# A seminar on binding a MerR-family regulator

## The target and its site

Our target is a MerR family transcriptional regulator from Actinomycetes, or possibly one domain of it. Proteins of this family bind DNA and control transcription.

Target sequence: MAVASELTGVNPPMLRAYEAKGLITPHRTAGGTRRYSADDIADVNRISDLLDEGLNLAGVEAVLDLEEQNRALRAENDRLRKGPQTRDQDGDSDGDSDGD

The site has two parts. One is a helix carrying P13, M14, R16, A17 and K21, with N11 in the loop just before it. The other runs from L51 and D52 through the loop residues G54, L55 and N56 to L57, A58 and E61. So the binder meets greasy patches, two positive charges at R16 and K21, and negative charges at D52 and E61.

The binder is an 87-residue minibinder, a small bundle of helices.

Starting binder: SREEDVEVLEDIIAALAYYIPVTDPYMQEALRASETAYYDAEALRRALRALRKLLKKSPYFKEKAKKDPEARRAKRAFKRLYKKVVQ

Its helix 1 and the loop that follows do most of the touching, helix 2 adds contacts near N11 and M14, and helix 5 reaches K21. Everything here, structures and outcomes alike, is computed; nothing has been measured. Each design changes the working design, and its substitutions are kept only if it is predicted to do better.

## Helix 1, the loop and helix 2

We begin with A14R/P21Q, one substitution in helix 1 and one in the loop after it. It is likely, relative to the working design, to be strongly detrimental to binding the target. A14 is a small residue packed against the target's A17, and P21 lightly touches G54, L55 and N56. With both changed, the model no longer settles on a pose. Arginine's bulk and charge probably suit the tight spot at 14 poorly, though the pair can't be separated.

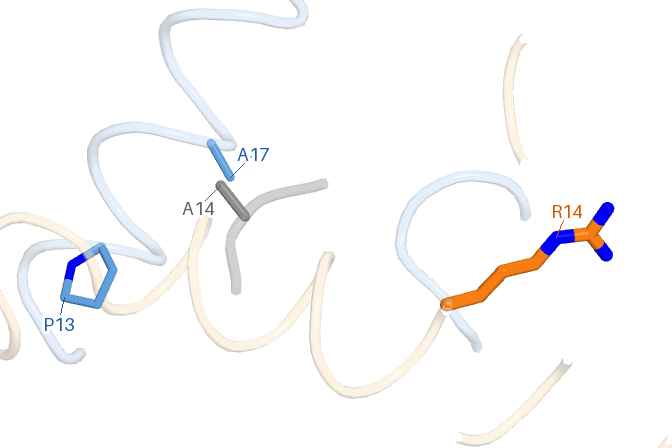
A14R beside the target's P13 and A17, with the variant laid onto the earlier design's pose; the old side chain is gray, the new one orange and the target's residues blue. The close-ups each come from a single predicted structure, whose polar contacts are dashed; the description keeps to bonds found in a majority of the models.

Next comes I20Q/L31I/S34W/E35R, one loop substitution and three in helix 2. Benchmarked against the working design, it is predicted to rank far lower for binding. Before the change, L31 packs on the target's N11 and M14, E35 hydrogen-bonds to N11, and I20 and S34 make only light contact with N56 and P13. Afterwards no reliable pose remains. E35R reverses a charge beside N11, a plausible problem, but four changes arrive together.

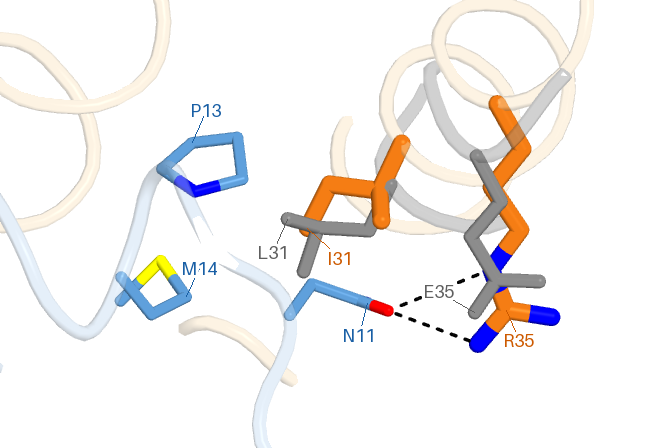
L31I and E35R near the target's N11, P13 and M14.

Now A17Y/Y18L/I20H/T23R, which runs from helix 1 into the loop. Following these substitutions, the modelled complex shows severely impaired binding. The binder's A17 packs on M14 and pairs backbone to backbone with L57. Its neighbor Y18 covers K21, L57, A58 and E61, while T23 packs on D52. None of this survives in a dependable pose. Putting bulky tyrosine where alanine sat closely is one likely strain among several.

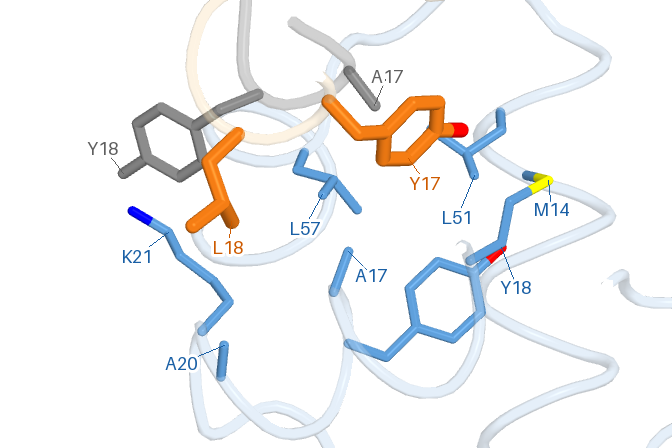
A17Y and Y18L near the target's M14, K21, L51 and L57.

## The loop and the face of helix 1

T23S/R46E pairs a loop position with one in helix 3 that has no steady contact with the target. Together they are predicted to disfavor binding to the target, by a plain margin. T23 packs on the target's D52; S23 loses that and only grazes G54. Y18 gains a backbone hydrogen bond to N56, which evidently does not compensate. Serine is smaller than threonine, so lost packing may contribute.

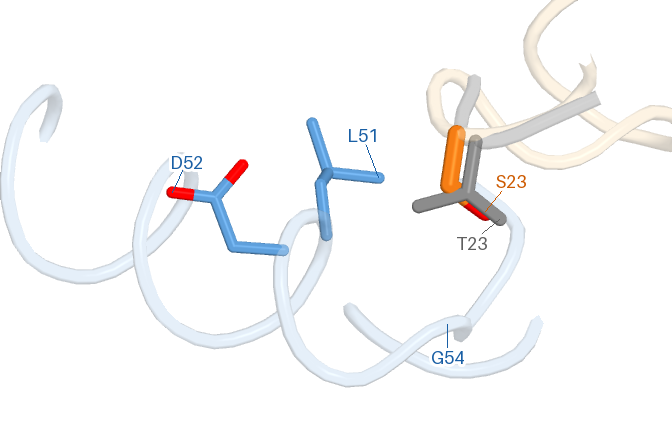
T23S near the target's L51, D52 and G54.

The next design, I13S/Y18L, stays within helix 1. When it is modelled, the complex with the target is strongly destabilized. I13 has no steady contact at this stage, but Y18 packs on K21, L57, A58 and E61 and also hydrogen-bonds to E61. The new pose can't be trusted. Leucine has neither the aromatic ring nor the hydroxyl, which probably hurts, though I13S is not excluded as a cause.

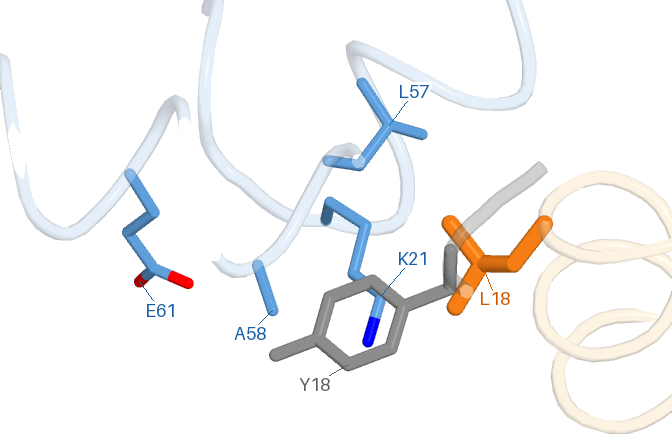
Y18L near the target's K21, L57, A58 and E61.

A14S/Y18F/A33F/E35K spreads over helices 1 and 2. The thing to know about it is that it is predicted to weaken the interaction with the target, plainly but not drastically. S14 keeps its packing on the target's A17 and adds a hydrogen bond to that residue's backbone. F18 keeps the contacts with K21, L57 and A58 but loses E61, and K35 loses the hydrogen bond to N11. A33 touches nothing before or after. The lost polar contacts are the likely cost, and they can't be ranked.

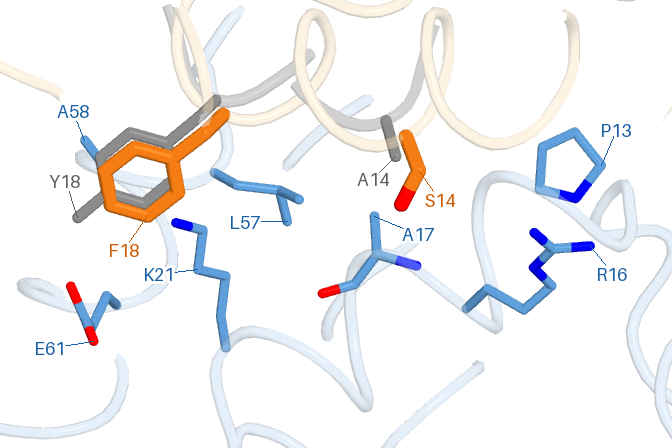
Y18F and A14S near the target's P13, R16, A17, K21, L57, A58 and E61.

With E10W/S34W, tryptophan enters helix 1 and helix 2. The design is likely, relative to the working design, to be strongly detrimental to binding the target. E10 packs on P13 and R16 and forms a salt bridge with R16; S34 sits lightly against P13. No firm pose follows. Tryptophan has no charge to offer R16, so losing that pairing is a reasonable suspect.

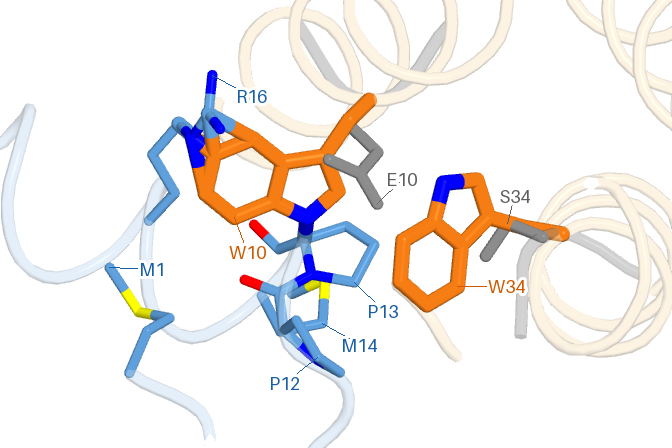
E10W and S34W near the target's P12, P13, M14 and R16.

Y18R/E35I returns to the centre of helix 1 and to helix 2. Benchmarked against the working design, it is predicted to rank far lower for binding. Y18's broad contact and E35's hydrogen bond to N11 both give way to an uncertain pose. An arginine at 18 would bring positive charge near the target's K21, a probable mismatch, even with E61 close by.

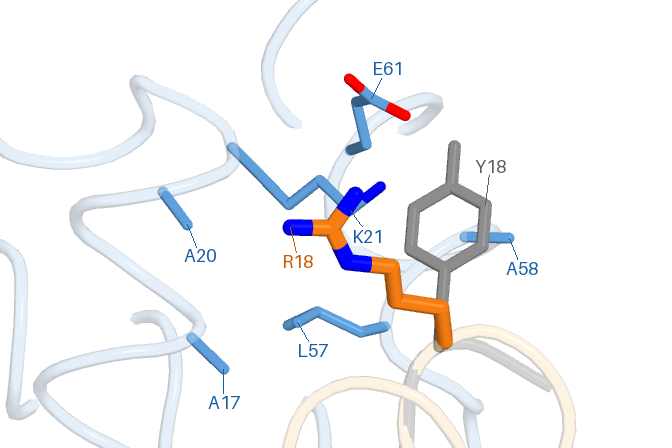
Y18R near the target's K21, L57, A58 and E61, with the variant laid onto the earlier design's pose.

## The charged contacts and their neighbors

E10A/I20F/L31F/Y60M touches helix 1, the loop, helix 2 and helix 4. Following it, the modelled complex shows severely impaired binding. Here the pose can be read. A10 makes no steady contact, so the salt bridge to R16 is gone. F31 keeps M14 but loses N11, F20 still only brushes N56, and M60 loses its light touch there. The binder's A17 shifts its packing from M14 to L57. The missing charge pair probably matters, but it has company.

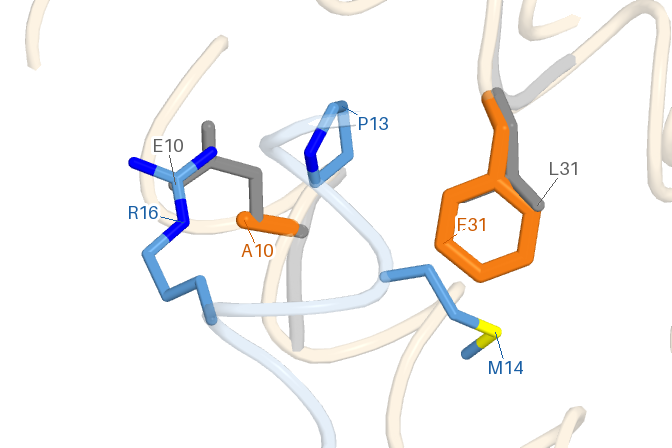
E10A and L31F near the target's P13, M14 and R16, with the old binder laid onto the new pose.

E7Q/T23E changes the start of helix 1 and the loop. It is predicted to disfavor binding to the target strongly. Q7 still lightly touches R16, as E7 did. E23, however, has no steady contact, where T23 packed on D52, and L31 loses N11. Glutamate and D52 are both negative, so repulsion is a likely factor.

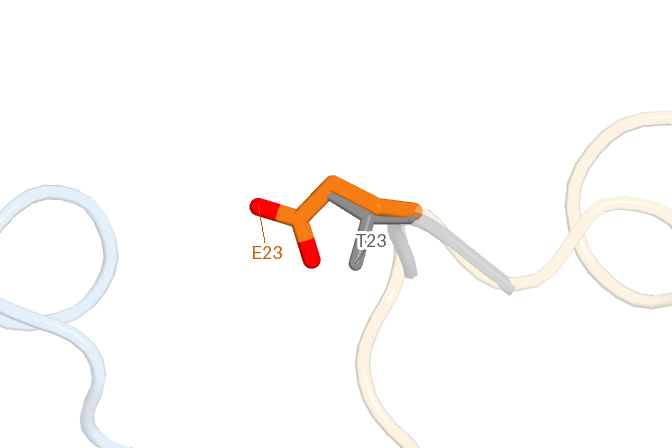
T23E, with the old binder laid onto the new pose; no target residue is close enough to be drawn.

Y18P/E35D again pairs helix 1 with helix 2. When it is modelled, the complex with the target is strongly destabilized, and no dependable pose is left to compare. Proline commonly disrupts helices, and Y18 lies in one, so that is the likelier trouble. Aspartate keeps the charge of E35 on a shorter side chain, but its own effect is hidden.

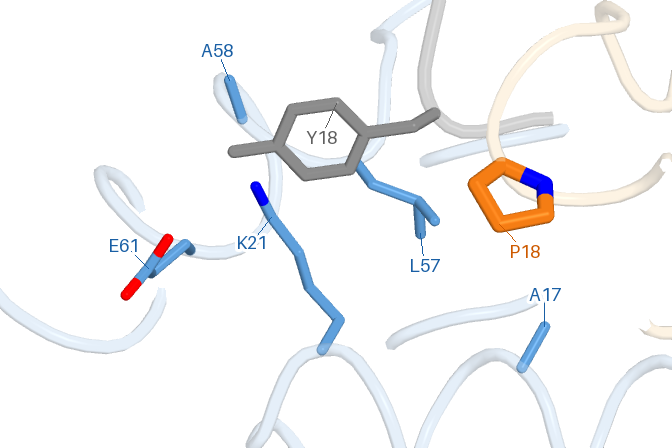
Y18P near the target's K21, L57, A58 and E61.

E7G/E70I takes in the first and fifth helices. The thing to know about it is that it is predicted to weaken the interaction with the target greatly. G7 keeps only the slight touch on R16. E70 had a salt bridge with K21, and I70 merely grazes that lysine. Isoleucine cannot pair with a positive charge, which may explain much of the drop.

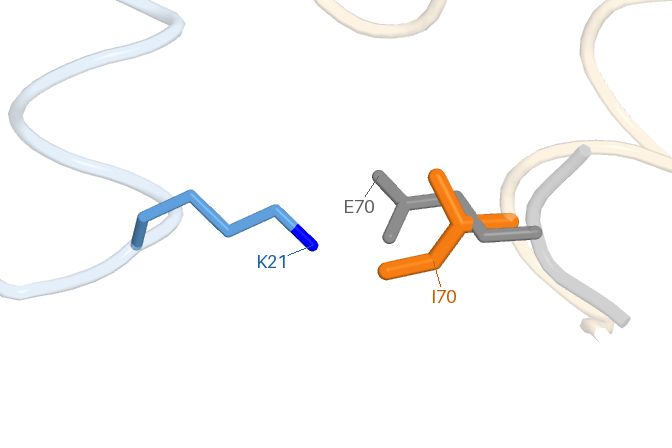
E70I near the target's K21.

## Where helix 1 meets the loop

Y18W/V22A changes the central aromatic of helix 1 and a loop residue. It is likely, relative to the working design, to be beneficial for binding the target. W18 keeps packing on K21, L57, A58 and E61. It loses the hydrogen bond to E61 and the backbone pairing with L57, but gains a backbone hydrogen bond to N56. A22 keeps L51 and gives up M14, while the binder's A17 adds L57 and T23 adds G54. Tryptophan's large aromatic surface plausibly helps. Both substitutions are carried forward.

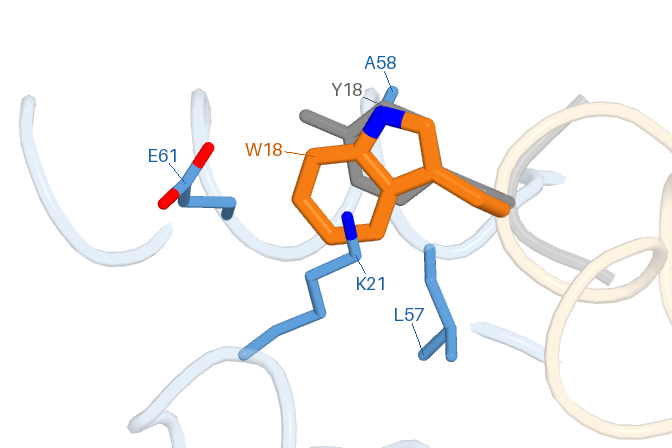
Y18W near the target's K21, L57, A58 and E61.

From there, A14Q/E70N alters helix 1 and helix 5. Benchmarked against the working design, it is predicted to rank far lower for binding. Q14 still packs on the target's A17, but N70 has no steady contact, so the salt bridge with K21 disappears. T23 also loses G54. Asparagine is uncharged, and the lost pairing with K21 is the clearest suspect.

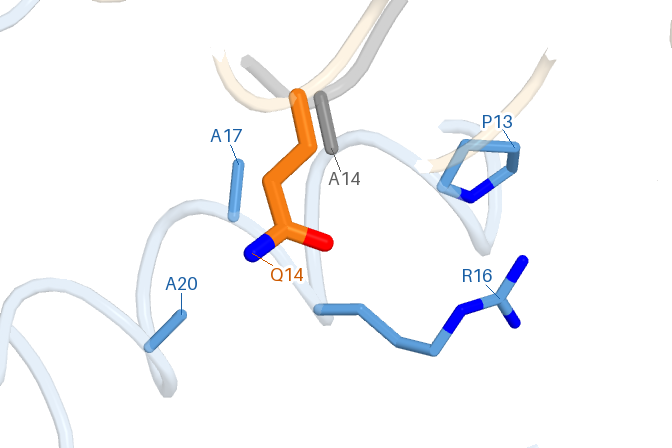
A14Q near the target's P13, R16 and A17.

E10A/A14V/P21A/L31V trims or reshapes four contact positions. Following it, the modelled complex shows severely impaired binding. E10's salt bridge with R16, A14's packing on A17, P21's light loop contacts and L31's packing on N11 and M14 all dissolve into an unreliable pose. Alanine at 10 can't replace the charge, a probable part of the loss.

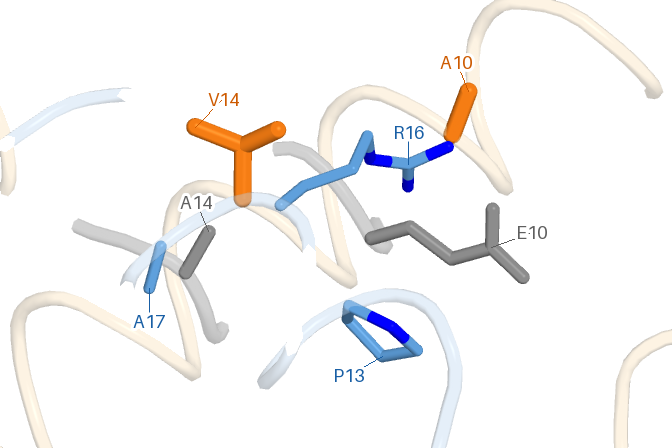
E10A and A14V near the target's P13, R16 and A17, with the variant laid onto the earlier design's pose.

A14S/A22Y works on helix 1 and the loop. It is predicted to favor binding to the target. S14 packs on the target's A17 and hydrogen-bonds to the backbone of P13. Y22 keeps L51, packs on M14 as well, and pairs backbone to backbone with L55. The larger aromatic side chain probably fills space that alanine left. Both substitutions join the working design.

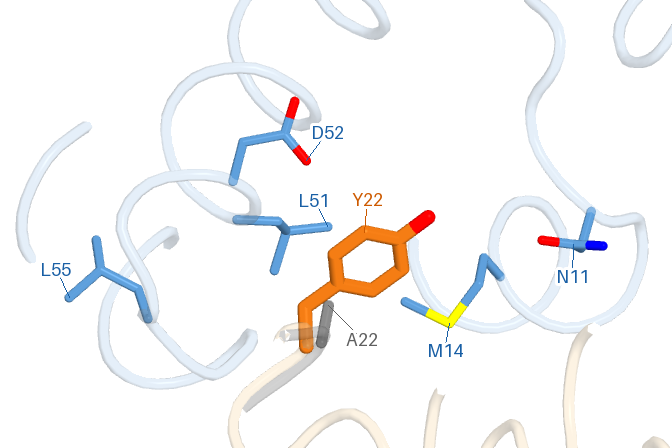
A22Y near the target's N11, M14, L51, D52 and L55.

## The edges of the interface

V8A/A41P changes helix 1 and helix 3 at positions without steady contacts. When it is modelled, the complex with the target is essentially unaffected. S14 gains a hydrogen bond to the backbone of the target's A17, with no clear predicted benefit. That fits two positions away from the interface. The working design stays as it was.

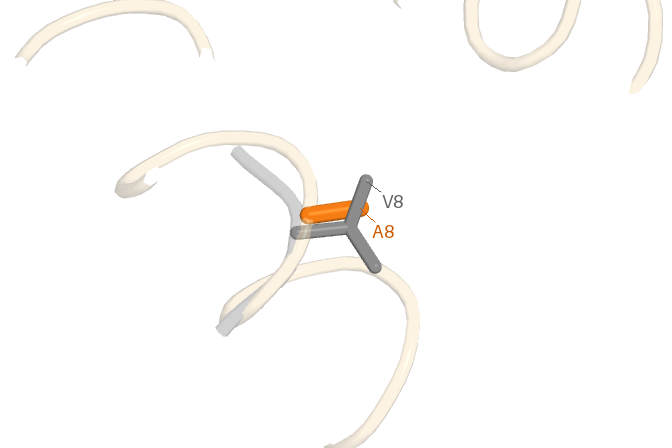
V8A; no target residue is close enough to be drawn.

E7V/E10K/A17E/P21E puts three changes in helix 1 and one in the loop. The thing to know about it is that it is predicted to weaken the interaction with the target greatly. The pose becomes unreliable, taking with it E10's salt bridge and the binder A17's contacts with M14 and L57. Lysine at 10 would face R16 with like charge, a likely source of repulsion.

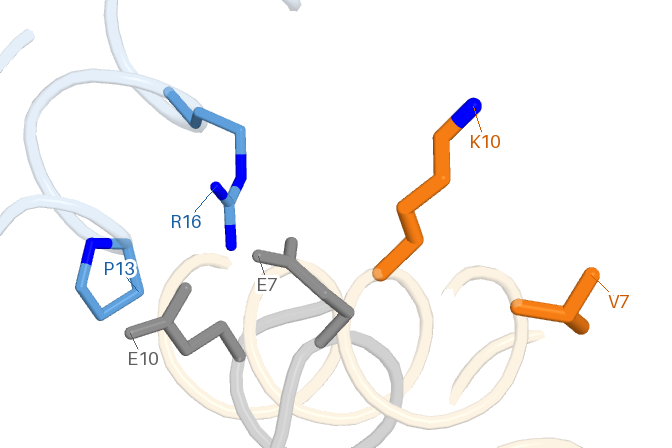
E10K and E7V near the target's P13 and R16, with the variant laid onto the earlier design's pose.

E7H/D11E/M27F/S58D spans helix 1, helix 2 and a distant loop. It is likely, relative to the working design, to be beneficial for binding the target. H7 and E11 give up faint contacts with R16, and D58 touches nothing. F27 now packs on M14, where M27 barely reached it, and S14 adds packing on P13 and a hydrogen bond to the backbone of A17. The new aromatic contact is a plausible help, but the four are not separated. All four are carried forward.

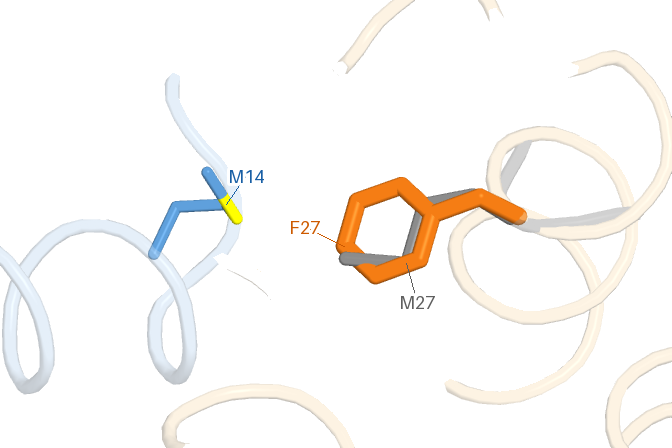
M27F near the target's M14.

This is the best design overall, and it is predicted to bind far better than the start. It differs by E7H, D11E, A14S, Y18W, V22Y, M27F and S58D.

Final binder: SREEDVHVLEEIISALAWYIPYTDPYFQEALRASETAYYDAEALRRALRALRKLLKKDPYFKEKAKKDPEARRAKRAFKRLYKKVVQ

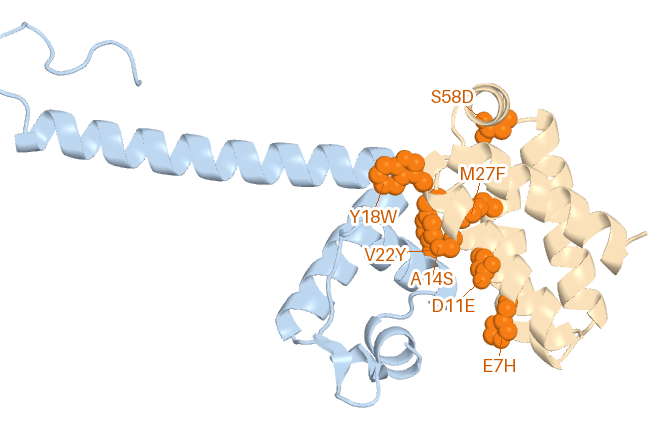
The whole final complex, target pale blue and binder pale orange, with side chains that differ from the start shown as orange spheres.

## What this target wants from a binder

The predictions favor a large aromatic at binder position 18, over K21, L57, A58 and E61. Tryptophan appears in the improved designs; leucine, phenylalanine, arginine and proline all appear in designs that fall back, always with other changes.

Beside it, they favor small residues. Alanine stays at 17, where tyrosine and glutamate accompany large losses. Serine at 14 is in the best design but also in one weaker one, so its value depends on its partners. Arginine, valine and glutamine there all come with large losses.

They favor negative charge at 10 for R16 and at 70 for K21. No replacement tried at either position does well, though none was tested alone. At 35, glutamate's hydrogen bond to N11 also looks worth keeping.

Around M14, they favor tyrosine at 22, phenylalanine at 27 and the original leucine at 31. Threonine suits 23, beside D52; serine, arginine and glutamate there all coincide with losses.

What to avoid, then, is positive charge facing R16 or K21, negative charge facing D52, and bulk at 17. Because substitutions nearly always came in groups, these are leads to test one at a time.